Q: How can a binder cover a greasy patch while also satisfying the acidic side chains and exposed strand edge around it? That is the problem posed by this archaeal Roadblock/LAMTOR2 domain-containing protein.

The target: MPAKSKSKEEIEKVQETLKDIKTKQGIIGYILRGPNSASIDLKDPTKIIDYAILSATAFEAGQDIPNTFEIGKVDDIILEGEDMKVLSMTIGDNRLSIFMEKNVDHNKLCDILKVEFDNRGLRSASCHLRK

The starting minibinder: MSIRDDDRMEIRVPVPLDDGGFFVLSARLSAPPSPDEAPLIAEALRISFLRKLHARRRNPDAVLDLLRRDRRRRRR

The predicted pose of the binder on its target:
Amino acid sequence: MPAKSKSKEEIEKVQETLKDIKTKQGIIGYILRGPNSASIDLKDPTKIIDYAILSATAFEAGQDIPNTFEIGKVDDIILEGEDMKVLSMTIGDNRLSIFMEKNVDHNKLCDILKVEFDNRGLRSASCHLRK
Amino acid sequence: MSIRDDDRMEIRVPVPLDDGGFFVLSARLSAPPSPDEAPLIAEALRISFLRKLHARRRNPDAVLDLLRRDRRRRRR
Repeated sequence: MPAKSKSKEEIEKVQETLKDIKTKQGIIGYILRGPNSASIDLKDPTKIIDYAILSATAFEAGQDIPNTFEIGKVDDIILEGEDMKVLSMTIGDNRLSIFMEKNVDHNKLCDILKVEFDNRGLRSASCHLRK
Repeated sequence: MSIRDDDRMEIRVPVPLDDGGFFVLSARLSAPPSPDEAPLIAEALRISFLRKLHARRRNPDAVLDLLRRDRRRRRR
């Protein structure tokens, strides 16, 4: 049965989408975390630790809200700092943080990504399966 | 000015830091919060983000594990 190839296909689809996005103006890079894998692609390697801390902090803070309030899930998080910002979202079993310059329109980027992921059969956190 | 379902589902939280730095955290929720819930969620996000940022800056073990997993992927 191809169950394990589907998980690998999911990661490959996300990475293929990110190839096009990562070349766009203003994109600094990304951190992609799967259940058993990680991929870091940041243009400034001296920032990796700091950016990874921001990615982890955003996801952990977002997880606290459903645990405290009965309002469903946090679909995505934008963290805007002094000289950069990061978009964090869950895609299937993967956690994606995209880092960008302040002048990038993060709402348009998020919409583009959700369309592209949907076109590839991937689901963001907001499209979680109904059981 | 546009008020959309997506706009009503977003909470924006300024997070000033002790060292003078500053973040704005915006969380898009799966459902719109009630007016009574929105400020409580914003305060919870601010507190949680600050607490976790401090914890991760003091002990970045989970971040170091991320780097190790990335190195295994790249064979380095």

A: The binder pairs a strand with that edge and lays two helices against the neighbouring surface. Its structures and binding effects, however believable, are computed rather than measured. Each variant builds on the working design, the best so far, and only improvements carry forward.

Q: What does K52R/L53D do to the binder?

A: It is predicted to impair binding severely. Arg52 keeps the salt bridge to target Asp64 and adds one to Glu60. Asp53, however, puts a charge beside target Leu54, and binder Phe49 loses target Ala61 and Leu79. A carboxylate probably suits this greasy surface poorly, though neither mutation is tested alone.

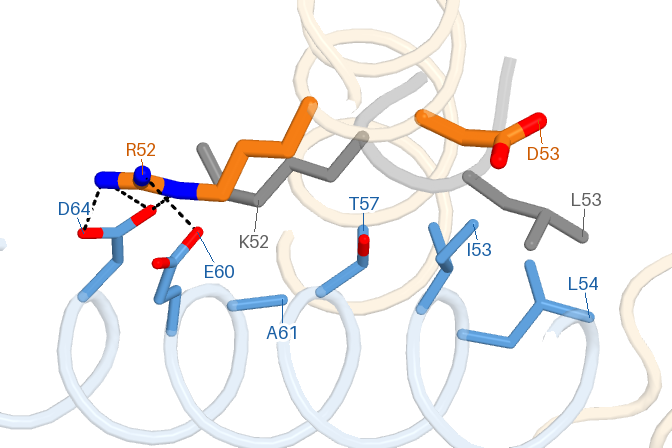
K52R/L53D near target Leu54, Glu60 and Asp64, with old side chains gray, new ones orange and target residues blue. These views use one predicted model apiece and draw its polar contacts as dashes; the discussion ignores those that don't recur across predictions.

Q: And F49L/L67F?

A: This variant is predicted to bind far worse. Phe49 reaches target Thr57, Ala61 and Leu79, whereas the smaller leucine meets Thr57 and Ala58. Phe67 takes over target Ile31 from binder Leu66. Either the shorter reach or that displacement could be responsible.

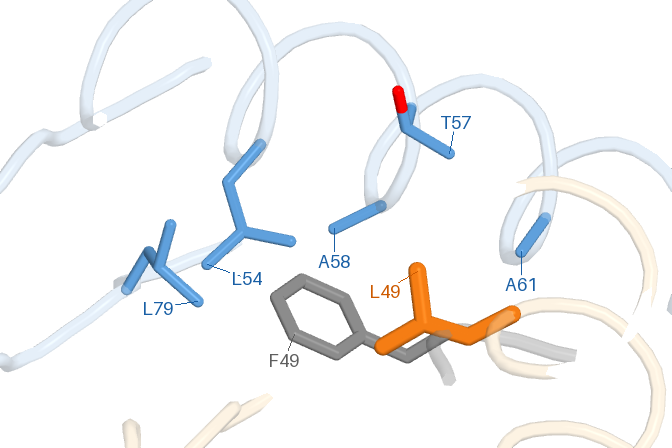
F49L among target Thr57, Ala58, Ala61 and Leu79.

Q: What about R69A/R74V?

A: Predicted binding is about the same. Ala69 gives up a hydrogen bond to the backbone of target Pro35, but also removes a positive charge near target Arg33, so the effects may cancel. Arg74 has only a glancing contact to lose.

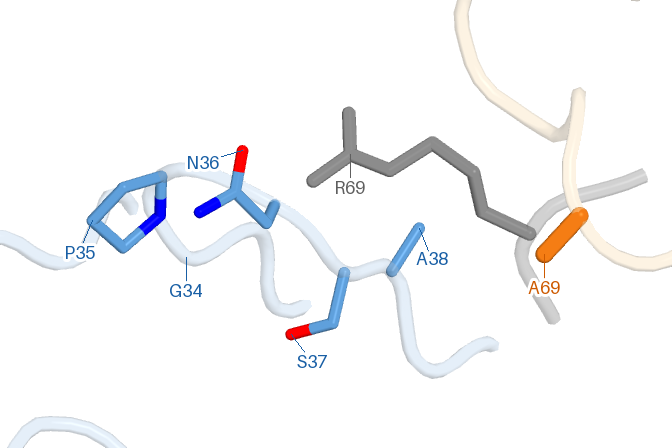
R69A beside target Pro35, Asn36 and Ser37.

Q: How does R12K/A27H fare?

A: It is predicted to bind much worse. Lys12 lacks arginine's salt bridge to target Glu80. On the pairing strand, His27 presses against target Val74 and Ile77, which alanine only brushes, while binder Ile41 and Phe49 lose some partners. The bulkier ring may disturb the surrounding fit.

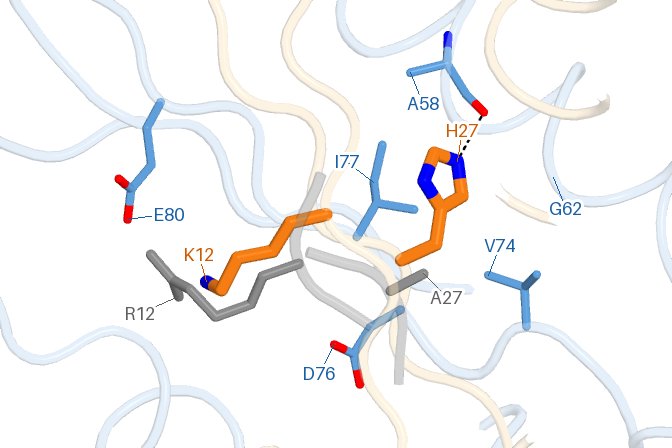
R12K/A27H with target Val74, Ile77 and Glu80.

Q: And S26A/R72E?

A: The pair is predicted to improve binding and joins the working design. Ala26 keeps serine's backbone hydrogen bond to target Ile78, and position 72 has no lasting contact either way. Binder Leu25 and Phe49 shift their packing toward target Ala58, but the contacts offer no clear explanation.

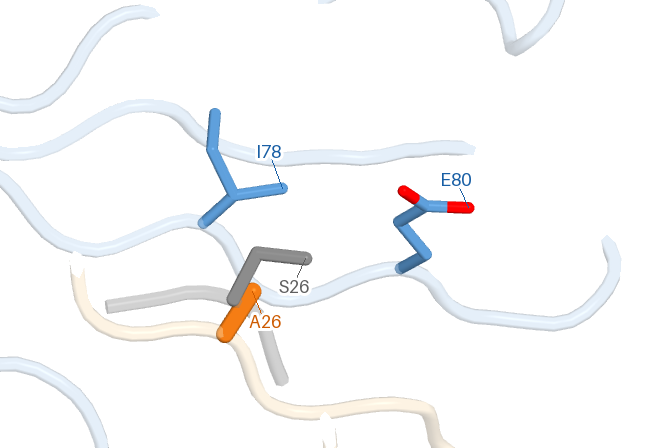
S26A beside target Ile78 and Glu80.

Q: What happens with L29Y/K52S?

A: Binding is predicted to be far worse. Tyr29 extends leucine's contact with target Ile71 to Lys73 and Val74. Ser52 hydrogen-bonds to target Glu60 but forfeits the salt bridge to Asp64. Losing a positive charge between two acids is a plausible cost, and the tyrosine may add to it.

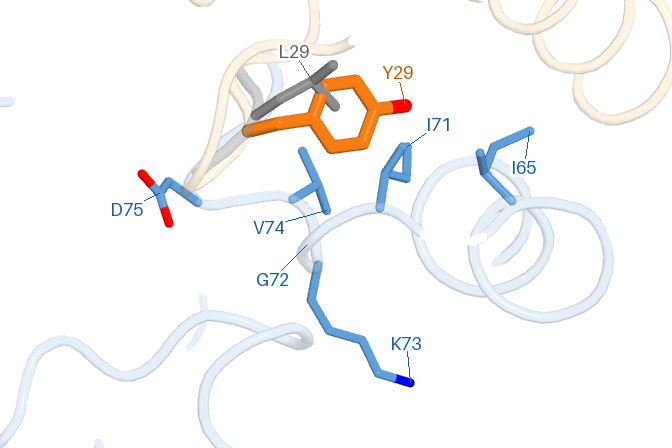
L29Y near target Ile71, Lys73 and Val74.

Q: And K52S/V63F?

A: This is predicted to impair binding. Ser52 again loses the bridge to target Asp64. In the binder's second helix, Val63 nestles among target Ile49, Ala52 and Ile53, whereas phenylalanine keeps only Ala52, suggesting that the ring is too large.

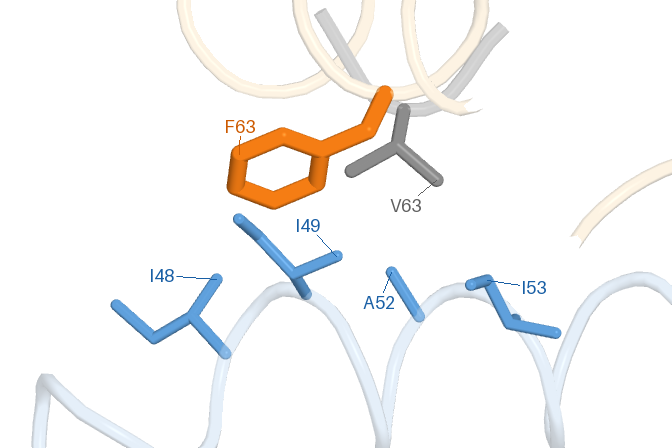
V63F among target Ile49, Ala52 and Ile53.

Q: What does I3K/R12L do?

A: The variant is predicted to bind far worse. Leu12 cannot form the salt bridge to target Glu80, and Lys3 loses a faint contact with target Asp111. Binder Phe49 and Leu66 also slip off target Leu79 and Ile40, respectively, so the damage may be indirect.

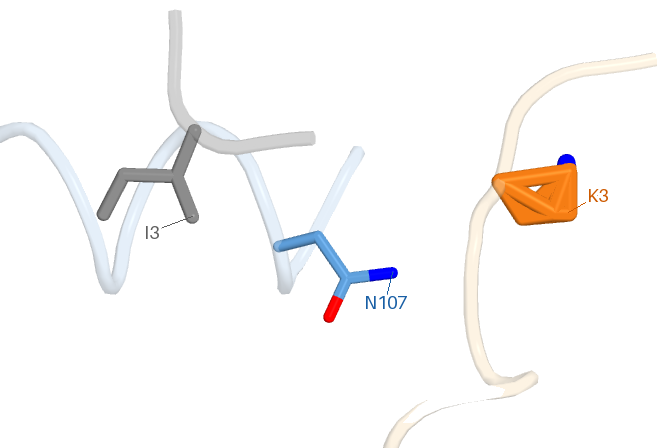
I3K near target Asn107, with the old binder laid onto the new pose.

Q: What about F23Y/A44F?

A: It is predicted to bind better and becomes the working design. Tyr23 keeps the same target partners, Leu54, Leu79 and Gly81. In the binder's first helix, Ala44 reaches only target Phe69, while Phe44 also covers Asp64, Ile65 and Thr68. That extra buried surface likely outweighs binder Ser48's lost hydrogen bond to target Asp64, although Tyr23 may contribute.

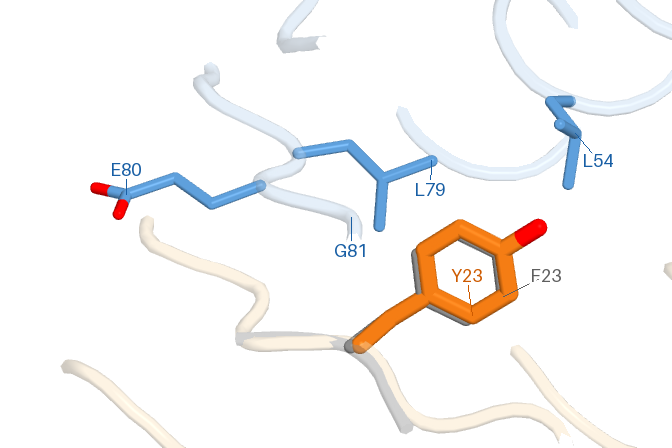
F23Y against target Leu54, Leu79 and Gly81.

Q: And L67M/R73L?

A: Predicted binding hardly changes. Met67 settles against target Ile48, which leucine only grazes, while Leu73 loses arginine's hydrogen bonds to target Ala38 and Ser39. The nonpolar gain may offset the polar loss.

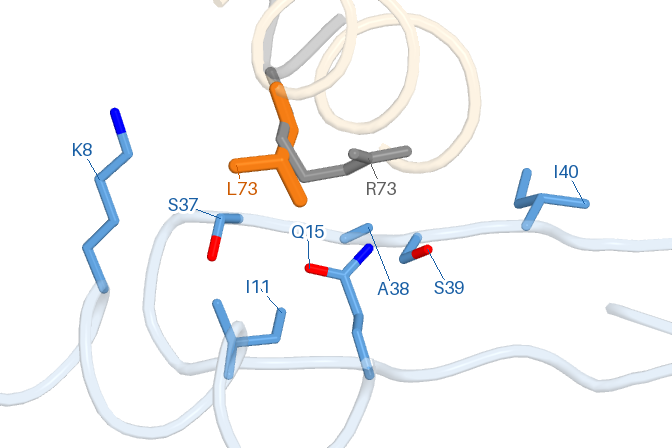
R73L near target Gln15, Ala38 and Ser39.

Q: How does V24I/R71G fare?

A: It is predicted to impair binding. Ile24 retains the backbone hydrogen bond to target Glu80, and neither residue at 71 holds the target, so contacts don't explain this. Glycine's flexibility might destabilize the second helix.

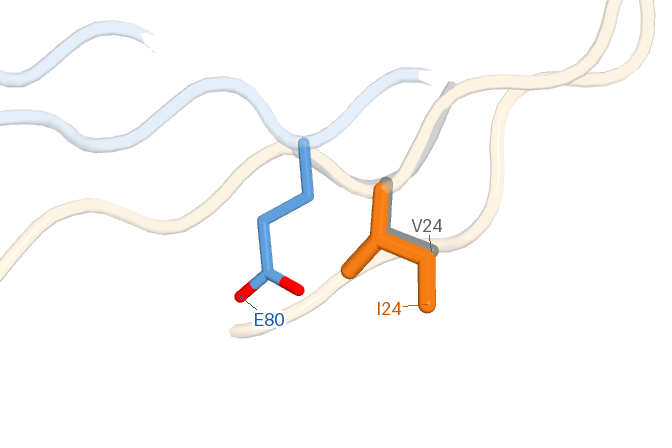
V24I beside target Glu80.

Q: And K52T/R76N?

A: This variant is predicted to bind worse. Asn76 removes a like charge near target Lys8, but Thr52 loses the bridge to target Asp64, and binder Phe44 leaves target Ile65. As with serine, a short neutral side chain seems a poor substitute for lysine.

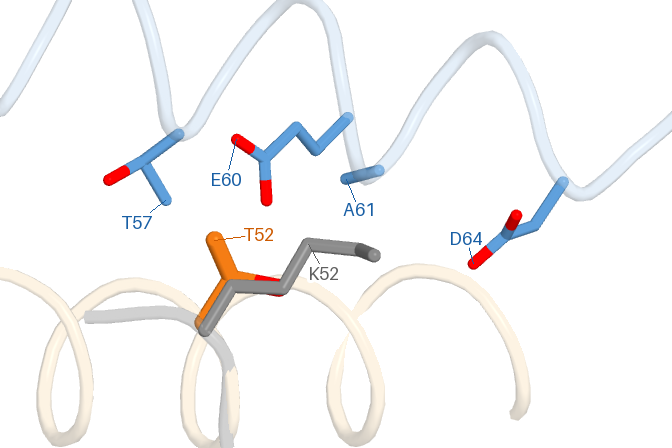
K52T near target Thr57, Glu60 and Asp64.

Q: What happens with L25V/S48R?

A: Binding is predicted to stay level. Val25 largely gives up leucine's packing against target Ala58 and Leu79, while Arg48 keeps target Ala61 and adds a salt bridge to Asp64. One may compensate for the other.

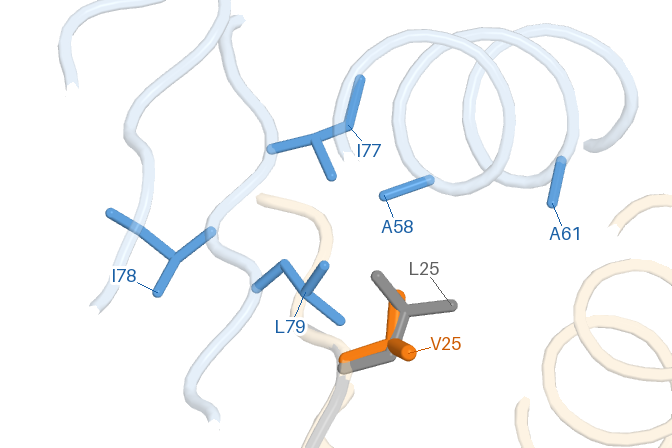
L25V near target Ala58, Ile77 and Leu79.

Q: And L40R/R75I?

A: No appreciable change is predicted. Arg40 rests on target Phe69 as leucine does, presumably through its nonpolar stem. Position 75 has no stable target partner before or after.

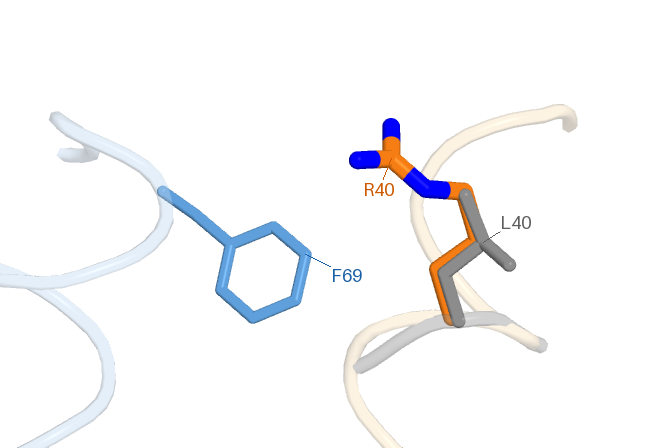
L40R against target Phe69.

Q: What about V24I/K52T?

A: Together they are predicted to impair binding. Ile24 preserves the strand pairing, but Thr52 loses the bridge to target Asp64, and binder Leu25 and Phe49 leave target Ala58. The same losses accompany the earlier K52T, which points toward position 52 without clearing Ile24.

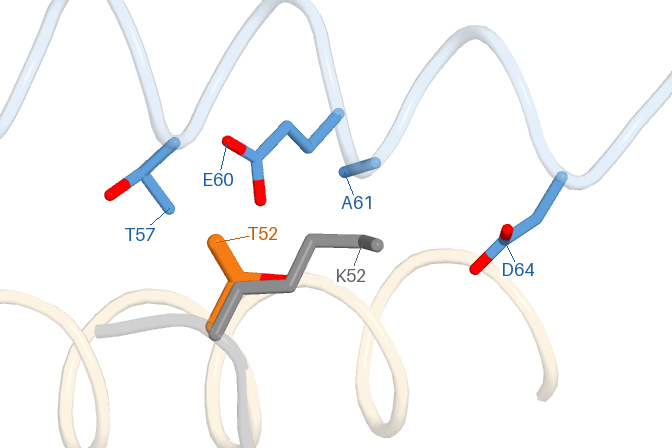
K52T beside target Glu60, Ala61 and Asp64.

Q: And V24T/D70G?

A: The design is predicted to bind worse. Thr24 keeps its backbone bond. Asp70 lies along target Ala38, Ser39 and Ile40 and hydrogen-bonds to the Ile40 backbone, whereas glycine merely skims Ala38. Binder Val63 and Leu66 lose packing too, suggesting a loosened second helix.

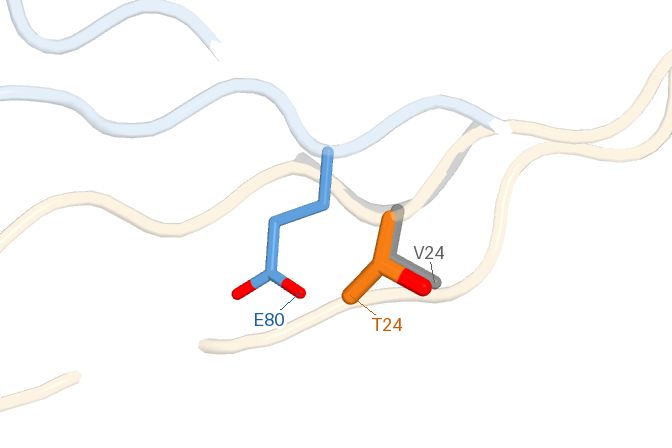
V24T beside target Glu80.

Q: What does I3V/V24R do?

A: It leaves predicted binding essentially unchanged. Val3 loses contact with target Asp111, and Arg24 keeps the backbone bond to target Glu80. Binder Arg12's salt bridge to Glu80 also disappears, so losing that bridge alone probably doesn't explain the earlier results at position 12.

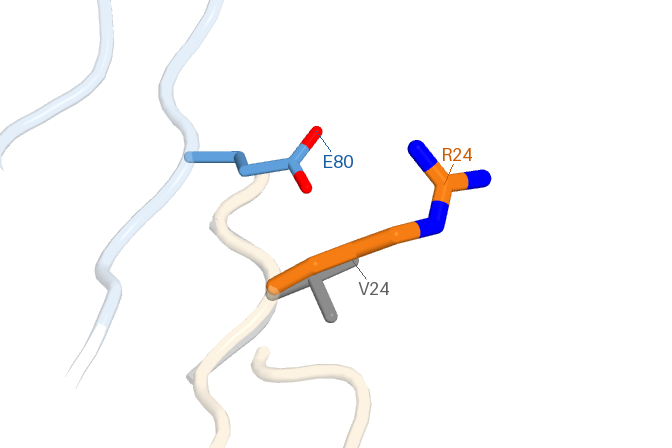
V24R beside target Glu80.

Q: Which design comes out best overall?

A: The one carrying F23Y/S26A/A44F/R72E. It is predicted to bind far better than the start, with a confidently modelled interface.

Its sequence: MSIRDDDRMEIRVPVPLDDGGFYVLAARLSAPPSPDEAPLIAEFLRISFLRKLHARRRNPDAVLDLLRRDRERRRR

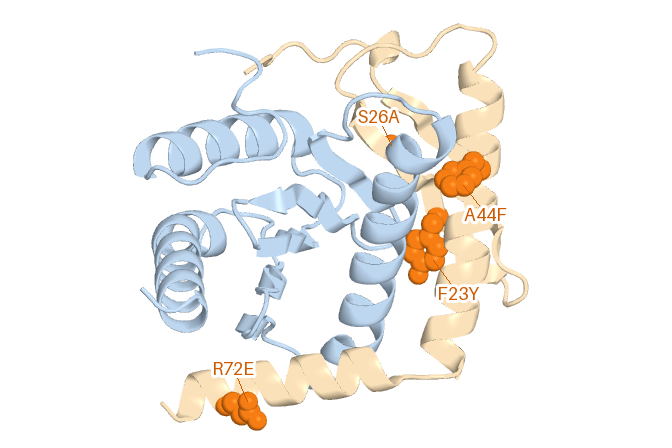
The final complex, with the target pale blue, the binder pale orange and the mutated side chains as orange spheres.

Q: So what does this target want from a binder?

A: The predictions favor backbone pairing through binder positions 24, 26, 28 and 30, along the target's edge from Lys73 to Glu80. Beside it they favor a nonpolar core, with aromatic rings at 23 and 49 near target Leu79 and another at 44 over target Ile65 and Phe69.

The target's acidic Glu60 and Asp64 suit long, positive side chains such as binder Lys52 and Arg56. In the second helix, compact Val63 and aliphatic Leu66 supply packing, while Asp70 hydrogen-bonds to the target backbone.

The predictions disfavor short neutral residues at 52, an acid at 53, bulky rings at 27 or 63, a smaller side chain at 49, and glycine within the second helix. Because the mutations come in pairs, each of these preferences remains an inference.